# Fitting a minibinder to a Caulobacter recombinase family protein

The binder covers a surface formed by an exposed strand, a neighbouring helix and the loops around them. This surface belongs to the target, a recombinase family protein from an unclassified Caulobacter. All structures and binding effects here are computed predictions, not measurements.

Target sequence: MARIIGYDRGLTGGDVPALTALGCEESFIDARPGTSVMLPSLEAAVERLSPGDVLAVLRLGAMGHDLRDLAPRLLALHRRGLHLVSRDDGVDTRADGGRFFEFVQMLARLQDEAAAERRKRAEPGATTRAADISDDDWDEIEPQLAAGEISVAQAAEILDVSRAAVLRRMKA

Starting binder, 77 residues: MSDLERLIDDIRDDFDDHGYYVEDVEEDLPDVPNHEFGAYTARNHRDPDDGRRYLVVRIYDDDGKQALTIVFWLRRR

Predicted starting complex, target first:
């Protein structure tokens, strides 16, 4: 019988009774996530699952803050043959003919295309700016990045620079 | 209030919101310092003898070792 494992995160913890009502006998909780991109209990929950098993959440926002960190996590489930249920979003990939993950793939491609178009339209001379993150801007973002509260991609978007520029600054 | 007391209160409130009274809370606490309680698992059980429902919460340290177990005994409102 396929396993159904619950996951939630929140400022005060998860809603275990609601996950139990979805059929989750076991749930993994990130109790104090803040704005962190790191979700260690989510990673542990997914590690417990095998192909055909189900990850159940109450809402997609439990698994990420925006499409940039959410989409890779959703597609990683798909690549491992895992199913997803999200109660409040009406998602159940066991019964949707693959439509949800196809839609996520389409949105992820659109986001990638939009980001690439922004790089092409960057100001003339912006290439040197990609390497020049101001110390003030860096000081505001680096603690969150180091704590795993935001991703390198999110930091790059906030700072309006390439991921490579962020990675180079992290090594400095 | 300690992070542990806060977690217990949050879980109690969640169950109360869903029509359950937490009748009793049992802790199997090793003699360890305070922990940051940021990650835990919760597993539902039913006592085979009397059908009482209980929730076992396991809290893990940074090394992935179980640091604390809490049992919440539940009754439907």
């Amino acid at each position: 019988m396929a396993r159904i494992i619950g996951y939630d995160r929140g400022l005060t913890g998860g809603d275990v009774p609601a996950l139990t009502a979805l059929g989750c006998e076991e749930s993994f909780i990130d109790a104090r996530p803040g704005t962190s991109v790191m979700l260690p209990s989510l990673e542990a929950a997914v590690e417990r699952l095998s192909p055909g098993d189900v990850l159940a959440v109450l809402r997609l926002g439990a698994m990420g803050h925006d499409l940039r960190d959410l989409a890779p996590r959703l597609l990683a489930l798909h690549r491992r043959g895992l199913h997803l249920v999200s109660r409040d979003d009406g998602v159940d990939t066991r019964a949707d003919g693959g439509r949800f993950f196809e839609f996520v793939q389409m949105l992820a491609r659109l986001q990638d295309e939009a980001a690439a178009e922004r790089r092409k339209r960057a100001e003339p001379g912006a290439t040197t700016r990609a390497a020049d993150i101001s110390d003030d801007d860096w000081d505001e973002i680096e603690p969150q990045l180091a704590a795993g509260e935001i991703s390198v991609a999110q930091a790059a978007e906030i700072l309006d620079v390439s991921r490579a520029a962020v990675l180079r600054r992290m090594k400095a | 209030m300690s992070d542990l007391e806060r977690l217990i209160d949050d879980i109690r409130d969640d169950f109360d919101d869903h029509g359950y009274y937490v009748e009793d809370v049992e802790e199997d606490l090793p003699d360890v310092p305070n922990h940051e309680f940021g990650a835990y698992t919760a597993r539902n059980h039913r006592d085979p003898d009397d059908g009482r429902r209980y929730l076992v919460v396991r809290i893990y340290d940074d090394d992935g070792k179980q640091a604390l177990t809490i049992v919440f005994w539940l009754r439907r409102r």

The binder's second strand pairs with target residues Glu25 to Ala31, while its first helix lies over target Pro17. Each candidate is compared with the baseline, the best design so far, and every change is in the binder.

## The paired strand and the first helix

Is the interaction with the target likely to be reinforced by A42Y, in the second strand?

Result: No, it is likely undermined. Binder Ala42 rests against target Val16 and forms a backbone hydrogen bond with target Ser27. The tyrosine variant cannot be placed reliably, perhaps because the ring needs more room than this site offers.

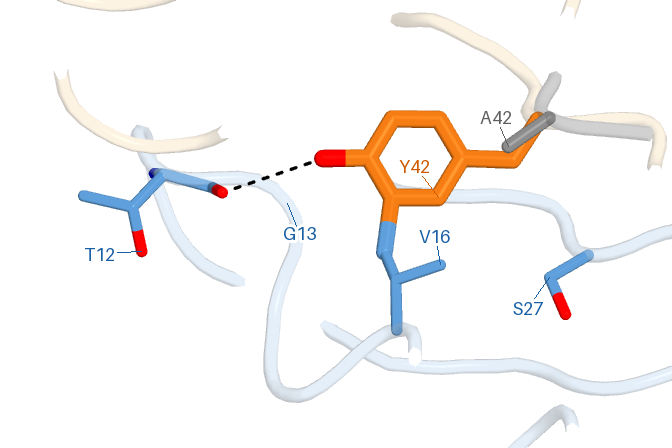
A42Y near target Thr12, Gly13, Val16 and Ser27, with the old side chain gray, the new one orange and target residues blue. These views use one predicted model apiece and draw its polar contacts as dashes; only those that persist from model to model count as bonds in the text.

Does F15L, in the first helix, sacrifice binding strength?

Result: Yes, much of the predicted strength is sacrificed. Binder Phe15 lies against target Pro17, and with leucine no dependable complex emerges. Aromatic rings stack well on proline, so losing the flat face may be the cause.

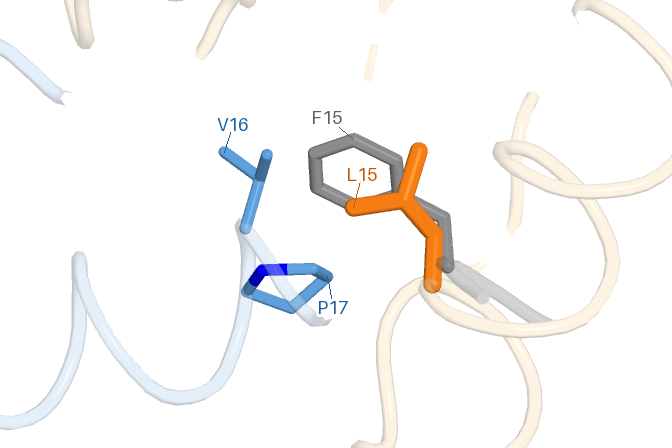
F15L beside target Val16 and Pro17.

Does the second-strand variant A39V gain or lose affinity compared with the baseline?

Result: It loses a great deal of predicted affinity. Binder Ala39 only grazes target Ile29 and Ser41, yet valine leaves the binding mode uncertain. Its branched side chain may crowd the paired strands.

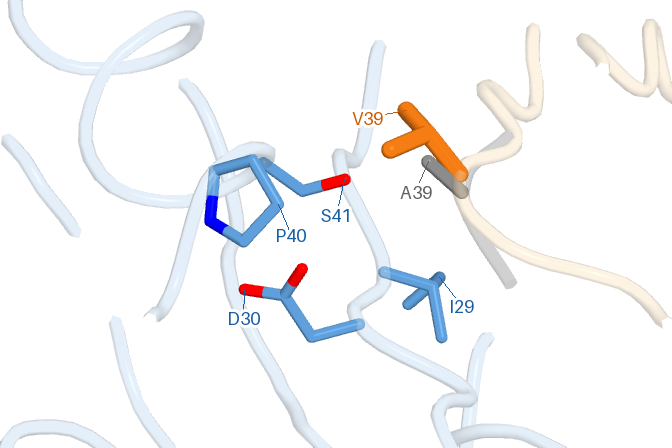
A39V among target Ile29, Asp30, Pro40 and Ser41.

Suppose we introduce A42H: what happens to binding?

Result: Predicted binding decreases sharply. The fit of binder Ala42 against target Val16 and Ser27 gives way to an uncertain arrangement. Histidine and tyrosine differ in chemistry but share bulk, which suggests a size limit here.

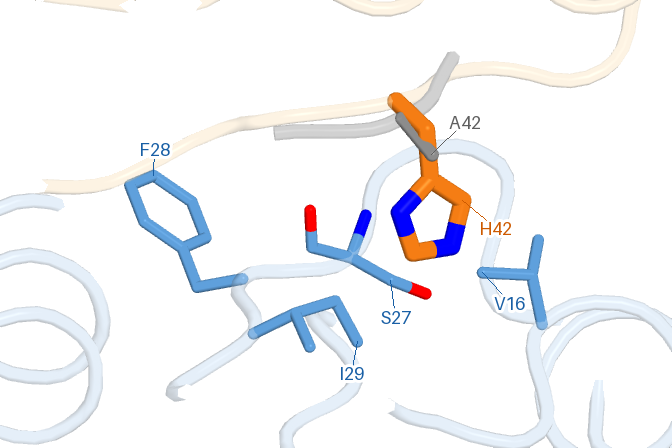
A42H laid onto the baseline's pose, with target Val16, Ser27, Phe28 and Ile29.

Is the interaction likely to be reinforced by F15L+R53T, which combines helix and third-strand changes?

Result: No, it is likely undermined severely. In the baseline, binder Phe15 covers target Pro17 and binder Arg53 brushes target Thr20. The candidate has no reliable placement. F15L is very damaging alone, so this says little about R53T.

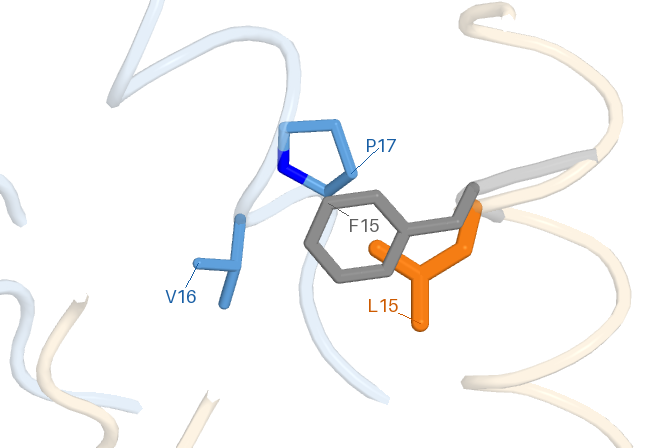
The F15L change of this pair, with target Val16 and Pro17.

Does F15I+K65N sacrifice binding strength?

Result: Yes, the predicted loss is large. Binder Lys65 sits in a loop without lasting target contact, so suspicion falls on removing the ring from target Pro17. That remains an inference, since neither change is tried alone and the new geometry is uncertain.

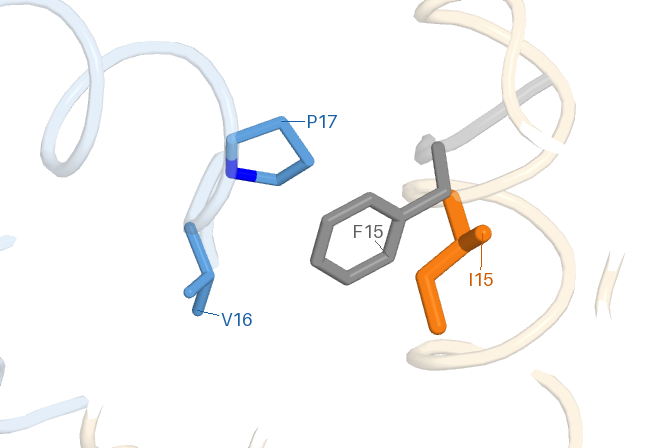
F15I next to target Val16 and Pro17.

## Along the strand and at its ends

Does N44P, at the end of the second strand, gain or lose affinity?

Result: It gains predicted affinity and becomes the baseline. Binder Asn44 hydrogen-bonds to target Thr20 and to the backbone of target Glu25. Proline gives up these bonds and nestles against Thr20 instead. Nonpolar contact and a stiffer backbone may more than repay the loss.

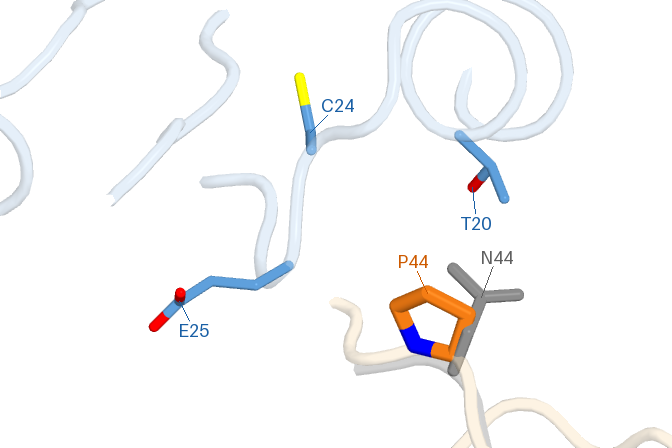
N44P with target Thr20, Cys24 and Glu25.

What happens to binding if we introduce L7I+Y40E, in the helix and second strand?

Result: Predicted binding decreases greatly. Binder Leu7 only skims target Thr12. Binder Tyr40 lies against target Val16, Ile29 and Ala31, with hydrogen bonds to the backbones of Gly14 and Ile29. The variant has no trustworthy placement. A charged glutamate on this nonpolar patch is the likelier cause, though the changes are not separated.

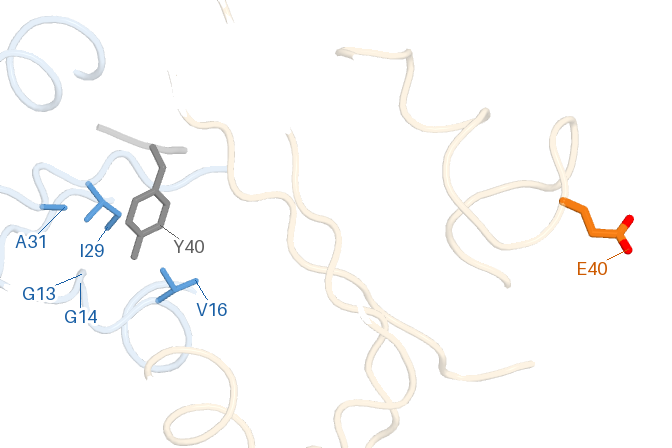
Y40E laid onto the baseline's pose, with target Gly13, Gly14, Val16, Ile29 and Ala31.

Is the interaction likely to be reinforced by F37V, in the loop leading into the second strand?

Result: Yes, it is likely reinforced, and F37V joins N44P in the baseline. Binder Phe37 brushes target Arg32, while valine lightly touches target Ala31 as well. Meanwhile, binder Tyr40 loses its hydrogen bond to target Gly14. These contacts do not explain the gain.

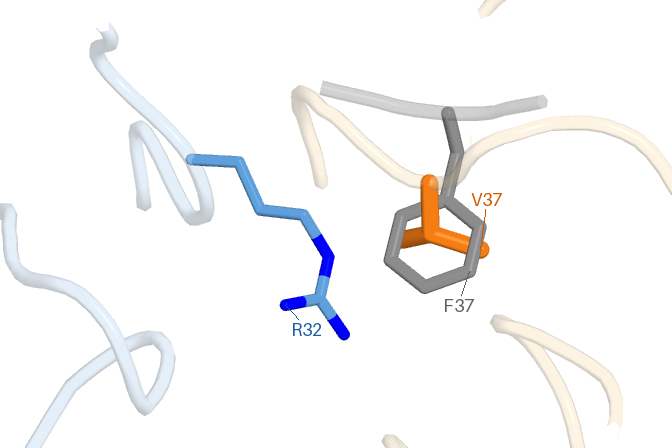
F37V beside target Arg32.

## The face of the first helix

Does D3Q, near the start of the helix, sacrifice binding strength?

Result: No, predicted strength is roughly preserved, and the baseline stays. Binder Asp3 forms a salt bridge with target Arg32, whereas glutamine makes no persistent contact. The bridge apparently adds little, as is common for charge pairs exposed to water.

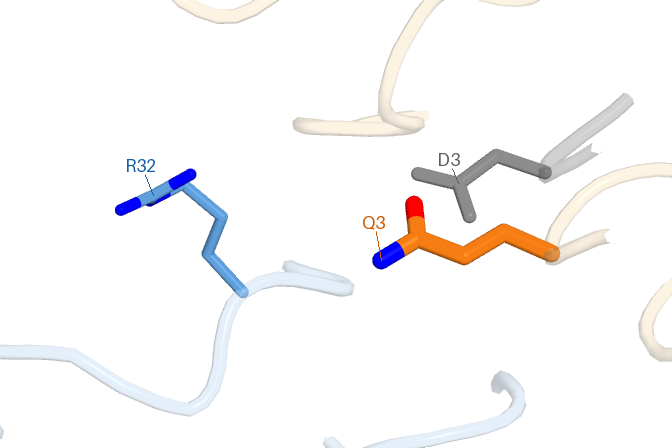
D3Q with target Arg32.

Does R6E+H18K, with both changes in the helix, gain or lose affinity?

Result: It loses predicted affinity. Binder His18 hydrogen-bonds to target Asp15 and touches target Pro17 and Ala18, while lysine keeps only the Pro17 contact. Binder Arg6 has no regular partner, and Glu6 just reaches target Arg32. The lost histidine contacts plausibly matter more, although neither change is isolated.

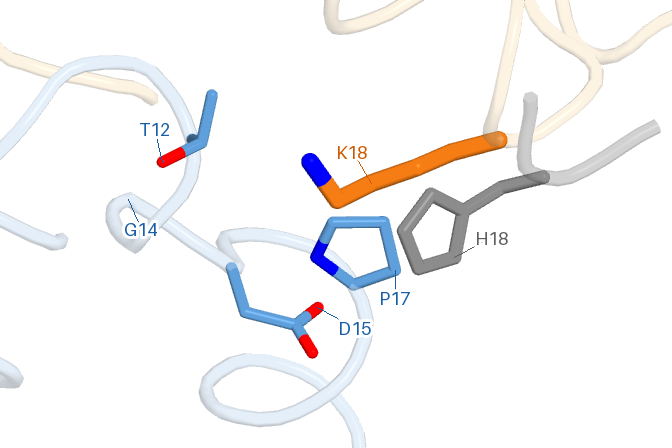
H18K with target Thr12, Gly14, Asp15 and Pro17, the old binder laid onto the new pose.

If we introduce F15L+H18N, what happens to binding?

Result: Predicted binding decreases steeply. Both new side chains still meet target Pro17. However, Leu15 loses the contact that binder Phe15 now makes with target Val16, and Asn18 loses the histidine's hold on target Asp15 and Ala18. Touching the proline alone seems insufficient.

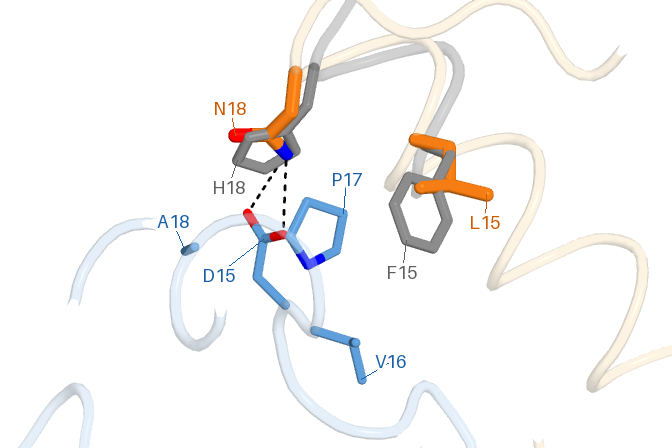
F15L+H18N with target Asp15, Val16, Pro17 and Ala18.

Is the interaction likely to be reinforced by F15Q?

Result: No, it is likely undermined badly. A flexible, polar side chain replaces the ring covering target Val16 and Pro17, and no convincing complex results. Like leucine and isoleucine, glutamine lacks the broad aromatic face this patch seems to prefer.

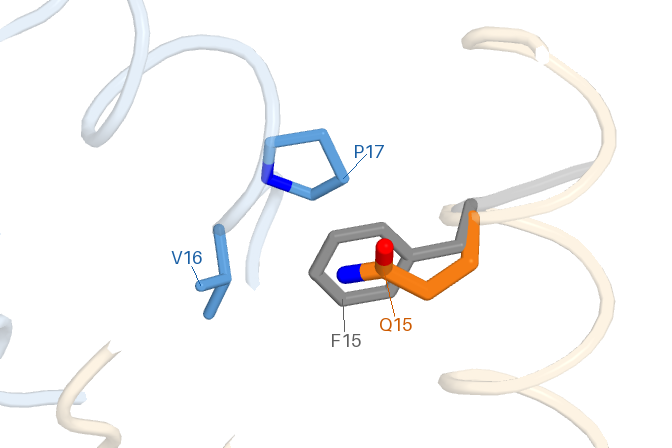
F15Q beside target Val16 and Pro17.

## The sheet and its surroundings

Does T41Y+L55I, in the second and third strands, sacrifice binding strength?

Result: Yes, predicted strength falls a long way. Binder Thr41 hydrogen-bonds to target Glu26 and sits against it and Phe28, while binder Leu55 touches target Val16. The new arrangement is uncertain. Tyrosine's bulk or isoleucine's different branching could each disturb the fit.

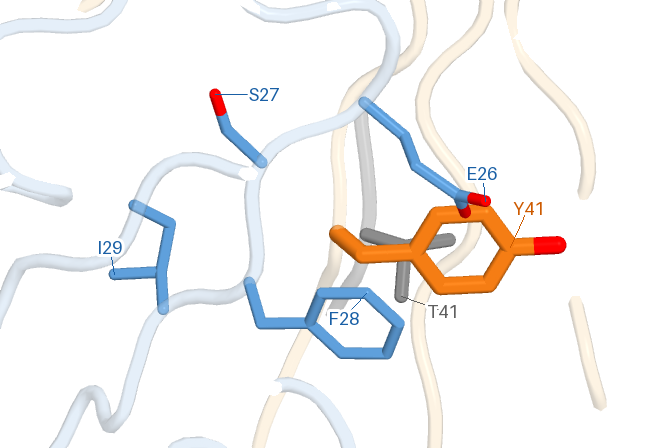
T41Y with target Glu26, Ser27, Phe28 and Ile29.

Does F15W+D62L, in the helix and a loop beyond the third strand, gain or lose affinity?

Result: It gains predicted affinity, and both changes enter the baseline. Binder Trp15 keeps the contacts with target Val16 and Pro17 and extends to Thr20. Binder Asp62 has no lasting contact, but Leu62 leans on target Arg32. Elsewhere, binder Tyr40 releases target Ala31, and binder Leu55 releases target Val16. The larger ring and the new loop contact may both help, but their shares are unknown.

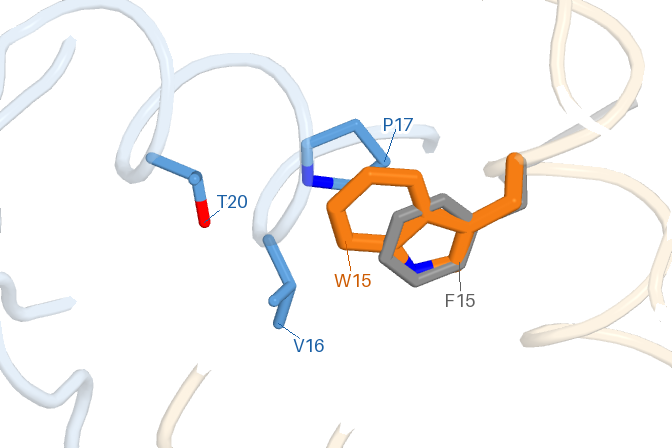
F15W with target Val16, Pro17 and Thr20.

Suppose we introduce Y54H in the third strand: what happens to binding?

Result: Predicted binding stays about the same, and the change is not kept. Neither tyrosine nor histidine here engages the target consistently, which probably explains the indifference.

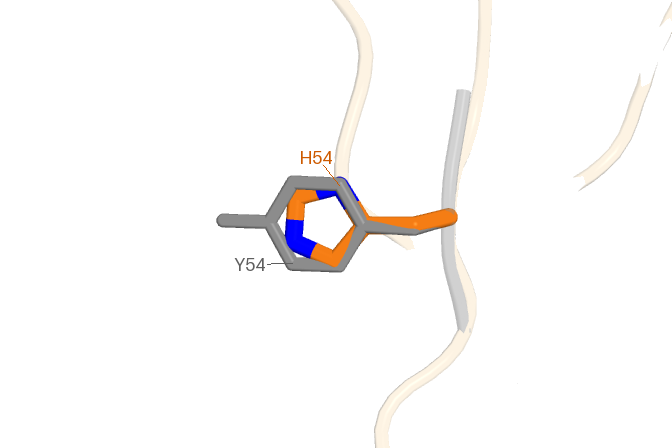
Y54H, with no target residue close enough to be drawn.

## The whole interface

The best design carries F15W+F37V+N44P+D62L. It is predicted to bind far better than the starting binder, and its interface is modelled with confidence.

Final binder: MSDLERLIDDIRDDWDDHGYYVEDVEEDLPDVPNHEVGAYTARPHRDPDDGRRYLVVRIYDLDGKQALTIVFWLRRR

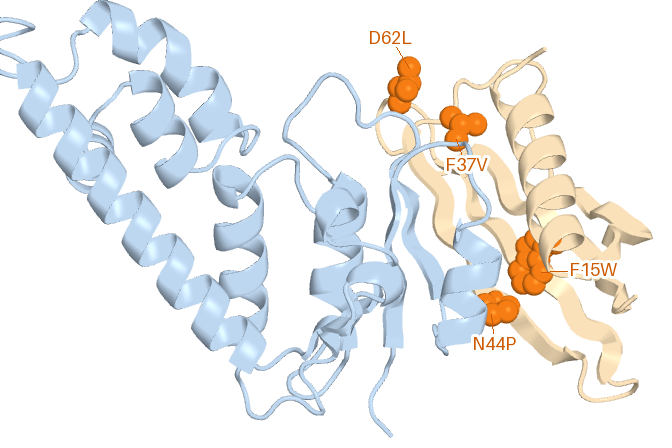
The final complex, with the target pale blue, the binder pale orange and side chains that differ from the start as orange spheres.

The predictions favor a binder strand whose Gly38, Tyr40 and Ala42 pair through the backbone with target Ala31, Ile29 and Ser27. Along it, they favor small side chains at 39 and 42, tyrosine at 40 against target Ile29, and proline at 44 against target Thr20. Binder Thr41 and Arg43 supply polar partners for target Glu26, and Arg43 also bridges to target Glu25, though it lies near the target's positive Arg3 and Arg48 and is never varied.

On the binder's helix, the predictions favor a large aromatic residue at 15 over target Val16 and Pro17, probably with histidine retained at 18. In the loops, valine is preferred to phenylalanine at 37, and leucine at 62 may help beside target Arg32. They argue against non-aromatic residues at 15 and added bulk at 39 or 42. Less certainly, because the evidence comes from paired changes, they also argue against glutamate at 40 and a large ring at 41.